# Point mutations in a minibinder against a putative pterin-4-alpha-carbinolamine dehydratase

The target is a putative pterin-4-alpha-carbinolamine dehydratase from Gelidibacter.

Target sequence: MSPLSEETIEKKLLHFPDWEYYDNALHAEFEFDNFKDCFSAMSRIAFECEAQNHHPEWKNVYNMLTISLSTHSAKGVTEKDFKLAEAIEAIVEVQE

Starting binder sequence: MSELERNLAKMSKSGRRRVERLLARMLRLLFRGAEELTVPSTSDGVEDVFTITARRVAPNIVDVTVRFDGLGGVIVRFRVTRRQ

In silico complex, binder last:
């Protein structure tokens, strides 16, 4: 699988306004009301990562979740990264 | 404060950041050769609050229309000119 071009990535990101492209990866930060909500979202995201067999680099500090997505075998960003980003957005959006 | 800023101030912080990020990205694409872009196009969960249409009318000039769907459909139009 070949990495997507920067132009293609930027066009796709028009539909992912919480994500940015830099350092050859997609990046997003999500702030939750508290740690419990953040951890709950991470747990739901982890199940989705296993279902897609695609996993992020991520970091949690209290109520903040930072996520970085790339496809190592392609040495860049691919459709797999956008598919996972879409699922992450759906999970974070319904979190209450 | 500008008309754009007045309407952005009525949005949540996240909504305002989404508009700002999308505008910046749309301008980059238009100044790189795209001629016209419209966002939102459809349902990936973030478009319900606003619609942005931007069109490059000259190599260094883009006309922008923002419709604030969440604010009763208020429409703001402005022109961006890139120096250099």
């Amino acid at each position: 699988m070949s990495p997507l071009s920067e132009e293609t990535i930027e066009k796709k990101l028009l539909h992912f306004p919480d994500w940015e492209y830099y350092d050859n990866a997609l990046h997003a930060e999500f702030e939750f009301d508290n740690f419990k909500d953040c951890f709950s979202a991470m747990s739901r995201i982890a199940f989705e990562c296993e279902a897609q067999n695609h996993h992020p680099e991520w970091k949690n500090v209290y109520n903040m979740l930072t996520i970085s997505l790339s496809t190592h075998s392609a040495k860049g960003v691919t459709e797999k990264d956008f598919k996972l980003a879409e699922a992450i957005e759906a999970i974070v959006e319904v979190q209450e | 404060m500008s008309e754009l800023e007045r309407n952005l101030a009525k949005m949540s912080k996240s909504g305002r950041r989404r508009v700002e990020r999308l505008l910046a990205r749309m301008l980059r694409l238009l100044f790189r050769g795209a001629e016209e872009l419209t966002v939102p196009s459809t349902s990936d969960g973030v478009e319900d609050v606003f619609t942005i249409t931007a069109r490059r009318v000259a190599p260094n000039i883009v006309d922008v229309t923002v419709r604030f769907d969440g604010l009763g459909g208020v429409i703001v139009r402005f022109r961006v000119t890139r120096r250099q």

Every structure and every effect on binding described here is a computed prediction, with no experiment behind it.

## Mutant 1: S14R

S14R ranks better than the starting design and becomes the parent sequence. Ser14, in the binder's second helix, has no lasting contact with the target, whereas arginine reaches far enough to form salt bridges with target Asp18 and Glu93. Binder Leu22 loses its contact with target Pro17, but putting a positive charge beside these carboxylates appears to outweigh that.

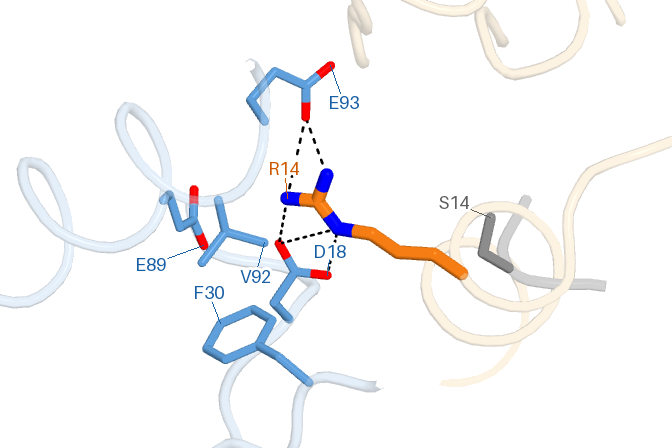
S14R, with the old side chain in gray, the new one in orange and target residues, including Asp18 and Glu93, in blue. Only one of the repeated predictions is pictured each time, with dashes for its possible hydrogen bonds; the text counts only contacts that most of the models share.

## Mutant 2: G45R

G45R outperforms the parent sequence in silico and is kept. Gly45 sits in a binder loop without engaging the target. The arginine hydrogen-bonds to the backbone of Glu96, the target's last residue, while binder Leu29 slips away from target Glu10. The gain plausibly comes from tying the loop to the acidic tail.

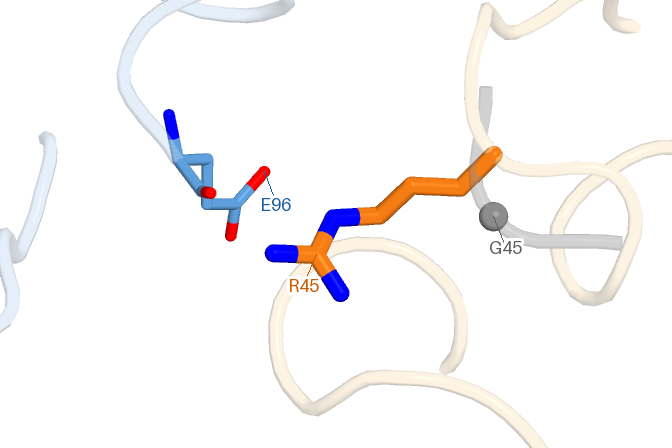
G45R beside target Glu96.

## Mutant 3: R21G

With R21G the design ranks worse, so Arg21 stays. This helix 2 arginine forms a salt bridge with target Glu20, which glycine hardly reaches. Losing the charge pair is the likely cost, and glycine is also generally unfavorable within a helix.

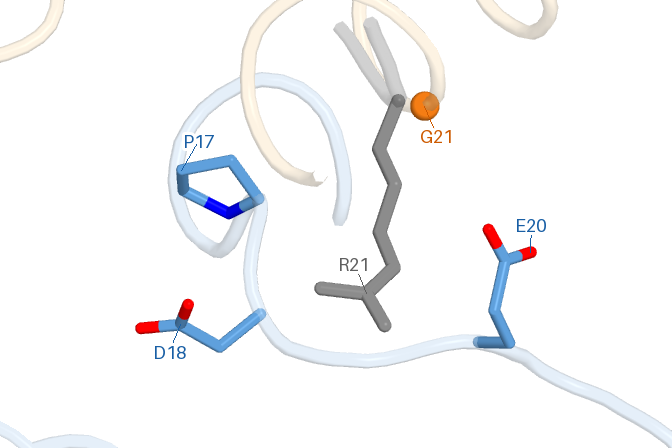
R21G with target Pro17, Asp18 and Glu20.

## Mutant 4: R25L

R25L ranks better and joins the parent sequence. Arg25, in binder helix 2, lies against target Glu10, Leu13 and Leu14 and forms a salt bridge with Glu10. Leucine covers the same residues without the charge, and binder Arg32 now pairs with Glu10. A reasonable reading is that leucine suits this partly hydrophobic patch while another arginine looks after the acid.

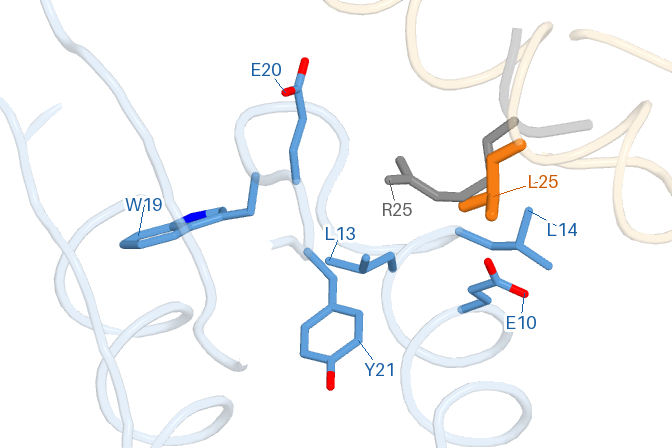
R25L among target residues including Glu10, Leu13 and Leu14.

## Mutant 5: R18L/R28K

The double mutant R18L/R28K underperforms by a wide margin and is dropped. Both positions are in binder helix 2. Leu18 still rests against target Pro17 and Asp18 but cannot make arginine's salt bridges to Asp18 and Glu93. Lys28 preserves the bridge to target Glu10.

Elsewhere, binder Arg14 loses its bridge to target Glu93 and binder Asp44 its packing there, and new contacts from binder Arg21, Leu29 and Leu37 do not compensate. R18L is the more likely culprit, though this pair alone cannot show that.

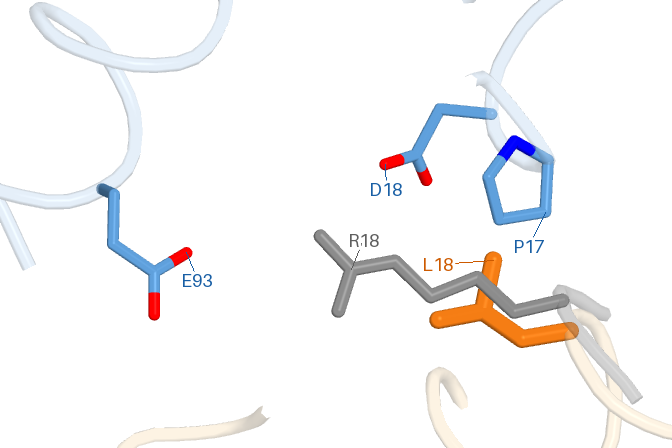
R18L with target Pro17, Asp18 and Glu93.

## Mutant 6: R21Y

R21Y ranks worse than the parent sequence and is not kept. The tyrosine lies against target Asp18 and Glu20 and hydrogen-bonds to Glu20, and binder Arg17 gains a hydrogen bond to the backbone of target Glu29. The salt bridge is gone, however. Since both glycine and a large aromatic fall short, position 21 probably depends on charge more than bulk.

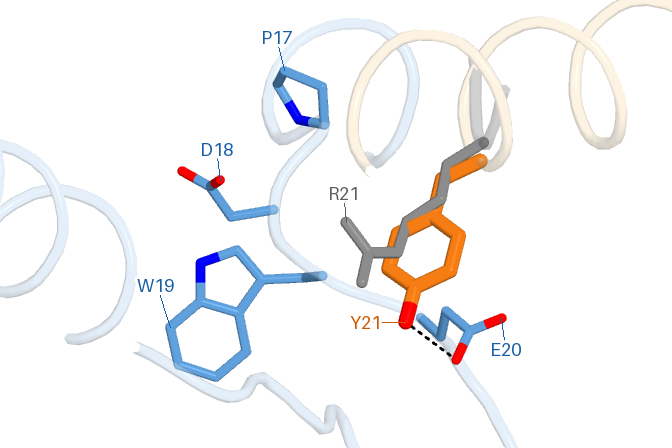
R21Y with target Pro17, Asp18, Trp19 and Glu20.

## Mutant 7: R18Y/V39Y

R18Y/V39Y ranks far worse, leaving the parent sequence unchanged. It replaces the helix 2 arginine that pairs with target Asp18 and Glu93, along with a strand 1 valine that touches target Leu14. The mutant cannot be placed reliably on the target, so there are no new contacts to interpret. Lost charge, crowding by the rings or both could be responsible.

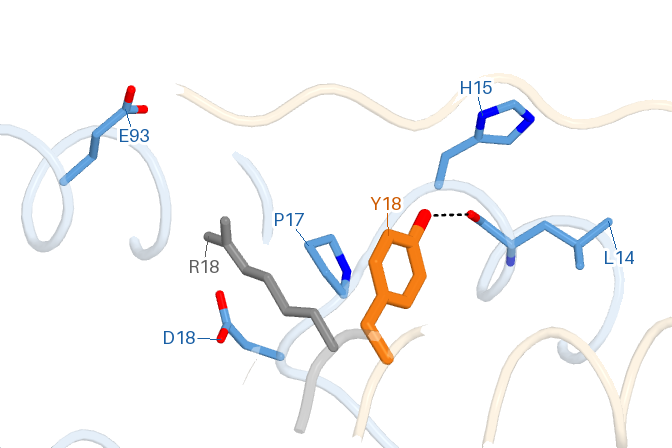
R18Y with target residues including Pro17, Asp18 and Glu93.

## Mutant 8: R17K

R17K ranks about level with the parent sequence and is not adopted. Arg17, in binder helix 2, has no consistent partner on the target. Lysine only grazes target Glu29, and binder Arg21 picks up a contact with target Asp18. Little change is what one would expect from conserving charge at the edge of an interface.

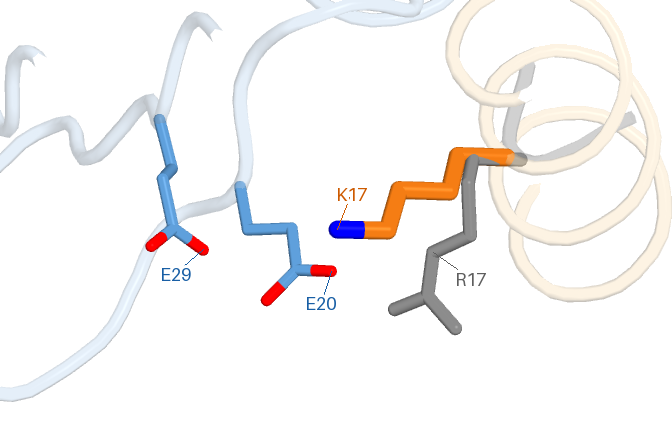
R17K near target Glu20 and Glu29.

## Mutant 9: L29A

L29A underperforms in silico, so the leucine is retained. From binder helix 2, Leu29 makes a hydrophobic contact with target Leu14 that alanine is too short to maintain. This suggests that covering Leu14 is worthwhile even on such a heavily charged surface.

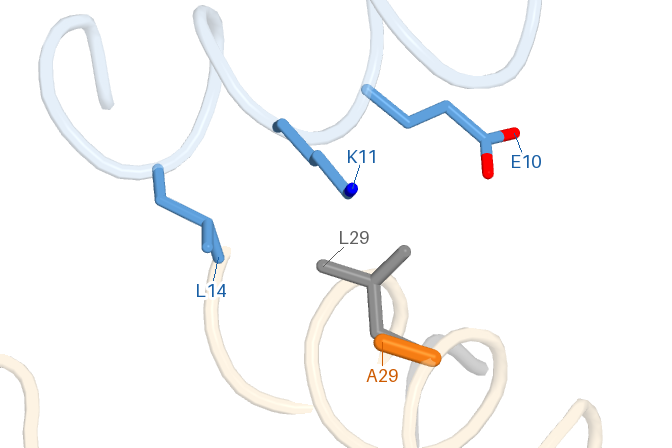
L29A with target Glu10, Lys11 and Leu14.

## Mutant 10: K13L/R32I

Combined as K13L/R32I, these mutations rank worse and are discarded. Lys13 and Arg32, toward opposite ends of binder helix 2, form salt bridges with target Glu31 and Glu10, respectively. Neither hydrophobic replacement holds on to the target. The lost charge pairs probably explain the result, but their separate costs are unknown.

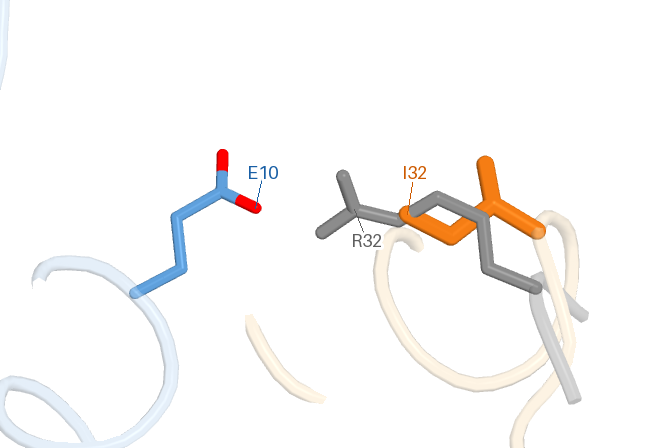
R32I beside target Glu10.

## Mutant 11: S41V/D44K

S41V/D44K outperforms the parent sequence, and both mutations are carried forward. In binder strand 1, Ser41 only brushes target Pro17, whereas valine settles against its nonpolar ring. In the binder loop, Asp44 holds a negative charge close to target Glu93. Lysine removes that repulsion, keeps the packing and the main-chain hydrogen bond to Glu93, and also lies along target Glu96, hydrogen-bonding to its backbone. Both changes make chemical sense, and either or both could supply the gain.

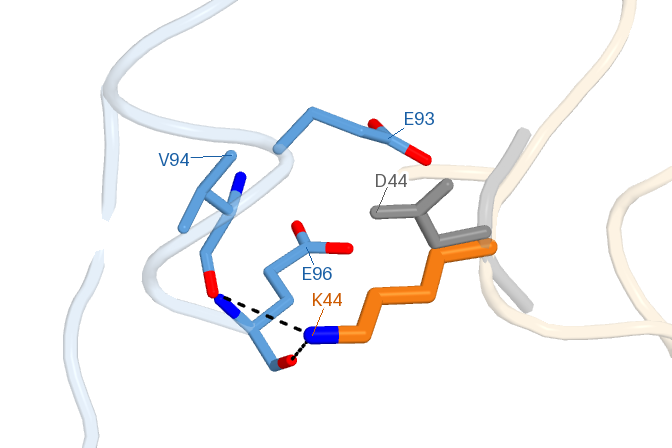
D44K with target Glu93, Val94 and Glu96.

## Mutant 12: R32N/V41H

R32N/V41H ranks worse and is set aside. Asparagine at binder position 32 is short and neutral, and the salt bridge to target Glu10 disappears. Binder His41 still contacts target Pro17, as valine does. This mutant shares the loss of Arg32 with K13L/R32I, which points toward that bridge, although the larger, more polar histidine may also contribute.

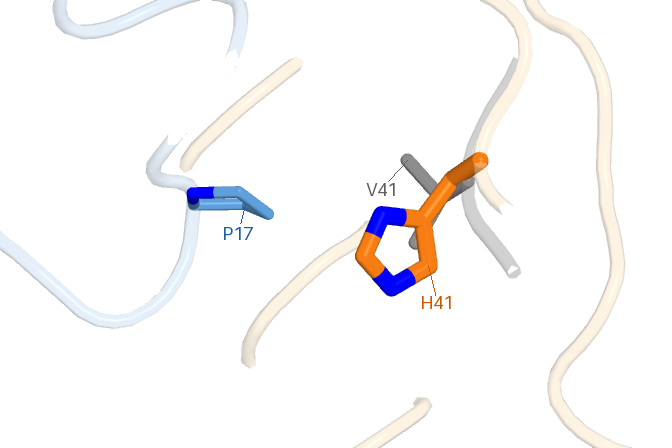
V41H beside target Pro17.

## Mutant 13: V49R

V49R leaves the ranking essentially unchanged, and the parent sequence keeps valine. Neither side chain engages the target from this binder loop position. Extra positive charge seems to do little without an acidic partner in reach.

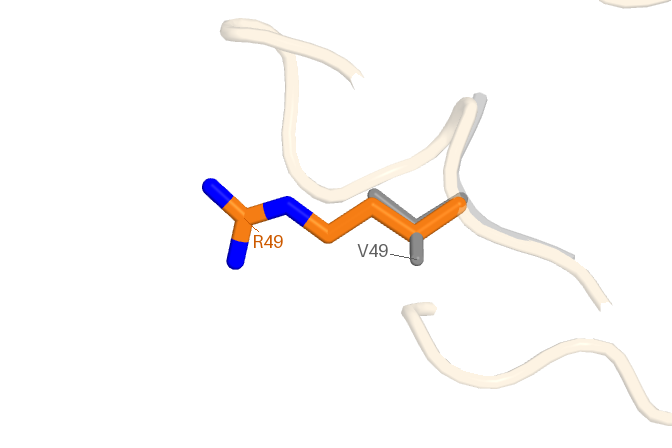
V49R, with no target residue close enough to be drawn.

## Mutant 14: R18L

On its own, R18L ranks far worse and is rejected. Leucine preserves the packing against target Pro17 and Asp18 but gives up the salt bridge to Asp18. Added contacts from binder Leu22, Leu29 and Arg45 do not rescue it. The charged head of Arg18 therefore looks crucial, and its loss could be enough to explain the large drops with R18L/R28K and R18Y/V39Y.

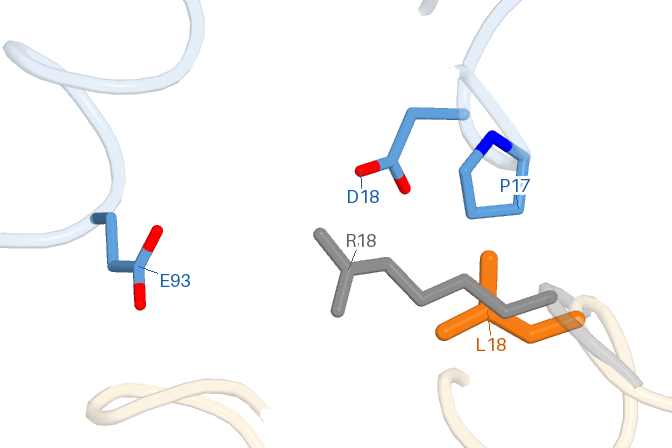
R18L next to target Pro17, Asp18 and Glu93.

## Mutant 15: R45I

R45I performs on a par with the parent sequence, so Arg45 remains. In this background the loop arginine no longer has a stable hold on the target, and isoleucine only skims target Glu96. Binder Lys44 now hydrogen-bonds to the Glu96 backbone, which may explain why a previously helpful arginine has become replaceable.

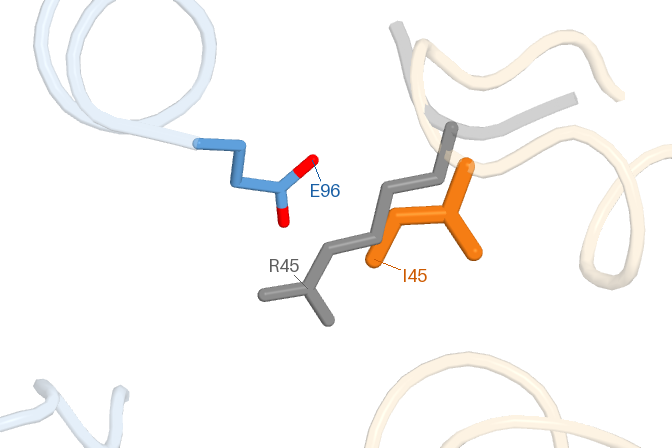
R45I near target Glu96.

## Mutant 16: K44N

K44N makes no real difference to the ranking and is not taken up. Asparagine loses lysine's contacts with target Glu96, but keeps those with Glu93 and adds a hydrogen bond to its backbone. Binder Arg45 moves against Glu96, while binder Asp48 brings a like charge near it. Position 44 evidently need not be positive, so any benefit from D44K may lie mainly in removing the aspartate.

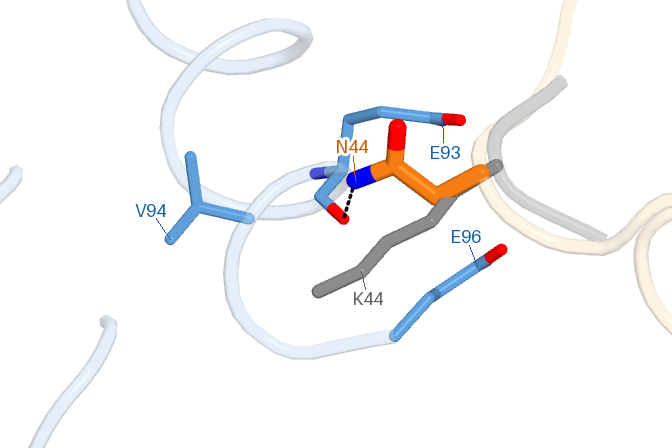
K44N with target Glu93, Val94 and Glu96.

## Mutant 17: L25R

The reversion L25R ranks about the same as the parent sequence, which keeps Leu25. Arginine again covers target Glu10, Leu13 and Leu14 and recovers its salt bridge with Glu10. Binder Arg32 loses its own bridge to that residue, and binder Leu29 gains contact with it. Trading one bridge for the other may account for the tie. Leucine's earlier advantage appears to depend on the surrounding sequence, for reasons the contacts do not settle.

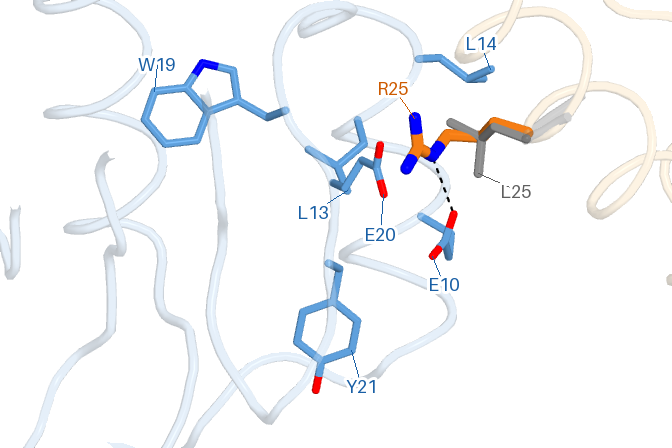
L25R among target residues including Glu10, Leu13 and Leu14.

## The best design and what the target wants

The best design overall carries S14R/R25L/S41V/D44K/G45R. It ranks far better than the start, and its interface is predicted with confidence.

Final binder sequence: MSELERNLAKMSKRGRRRVERLLALMLRLLFRGAEELTVPVTSKRVEDVFTITARRVAPNIVDVTVRFDGLGGVIVRFRVTRRQ

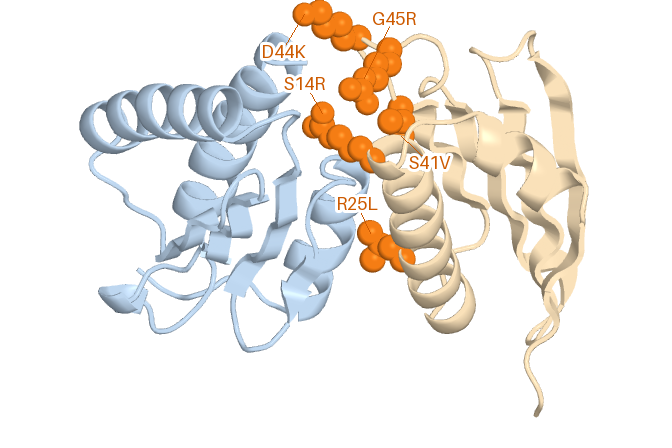
The whole final complex, with the target in pale blue, the binder in pale orange and the side chains that differ from the start as orange spheres.

The predictions favor a binder helix with basic side chains placed directly opposite the target's acids. The strongest case is Arg18, paired with target Asp18. Single mutations also support Arg21 against target Glu20, and Arg14, which in the final model reaches target Asp18, Glu93 and Glu96. Binder Lys13 pairs with target Glu31, and Arg28 and Arg32 with target Glu10, though these positions are tested only in double mutants.

Alongside those charges, the models favor aliphatic cover for the target's nonpolar spots. Binder Leu22, Leu25, Leu29 and Val39 surround target Leu14, and binder Val41 meets target Pro17. Position 25 also accepts arginine in the final background. The binder loop facing target Glu93 and Glu96 is more tolerant, taking lysine or asparagine at 44 and, with Lys44 present, arginine or isoleucine at 45.

For predicted binding, avoid neutral replacements at binder positions 18 and 21, even ones that preserve packing, and avoid trimming Leu29 to alanine. It is probably also best to keep Arg32 and to leave acidic side chains out of position 44. Expect little from a positive charge that cannot reach the target, as at position 49.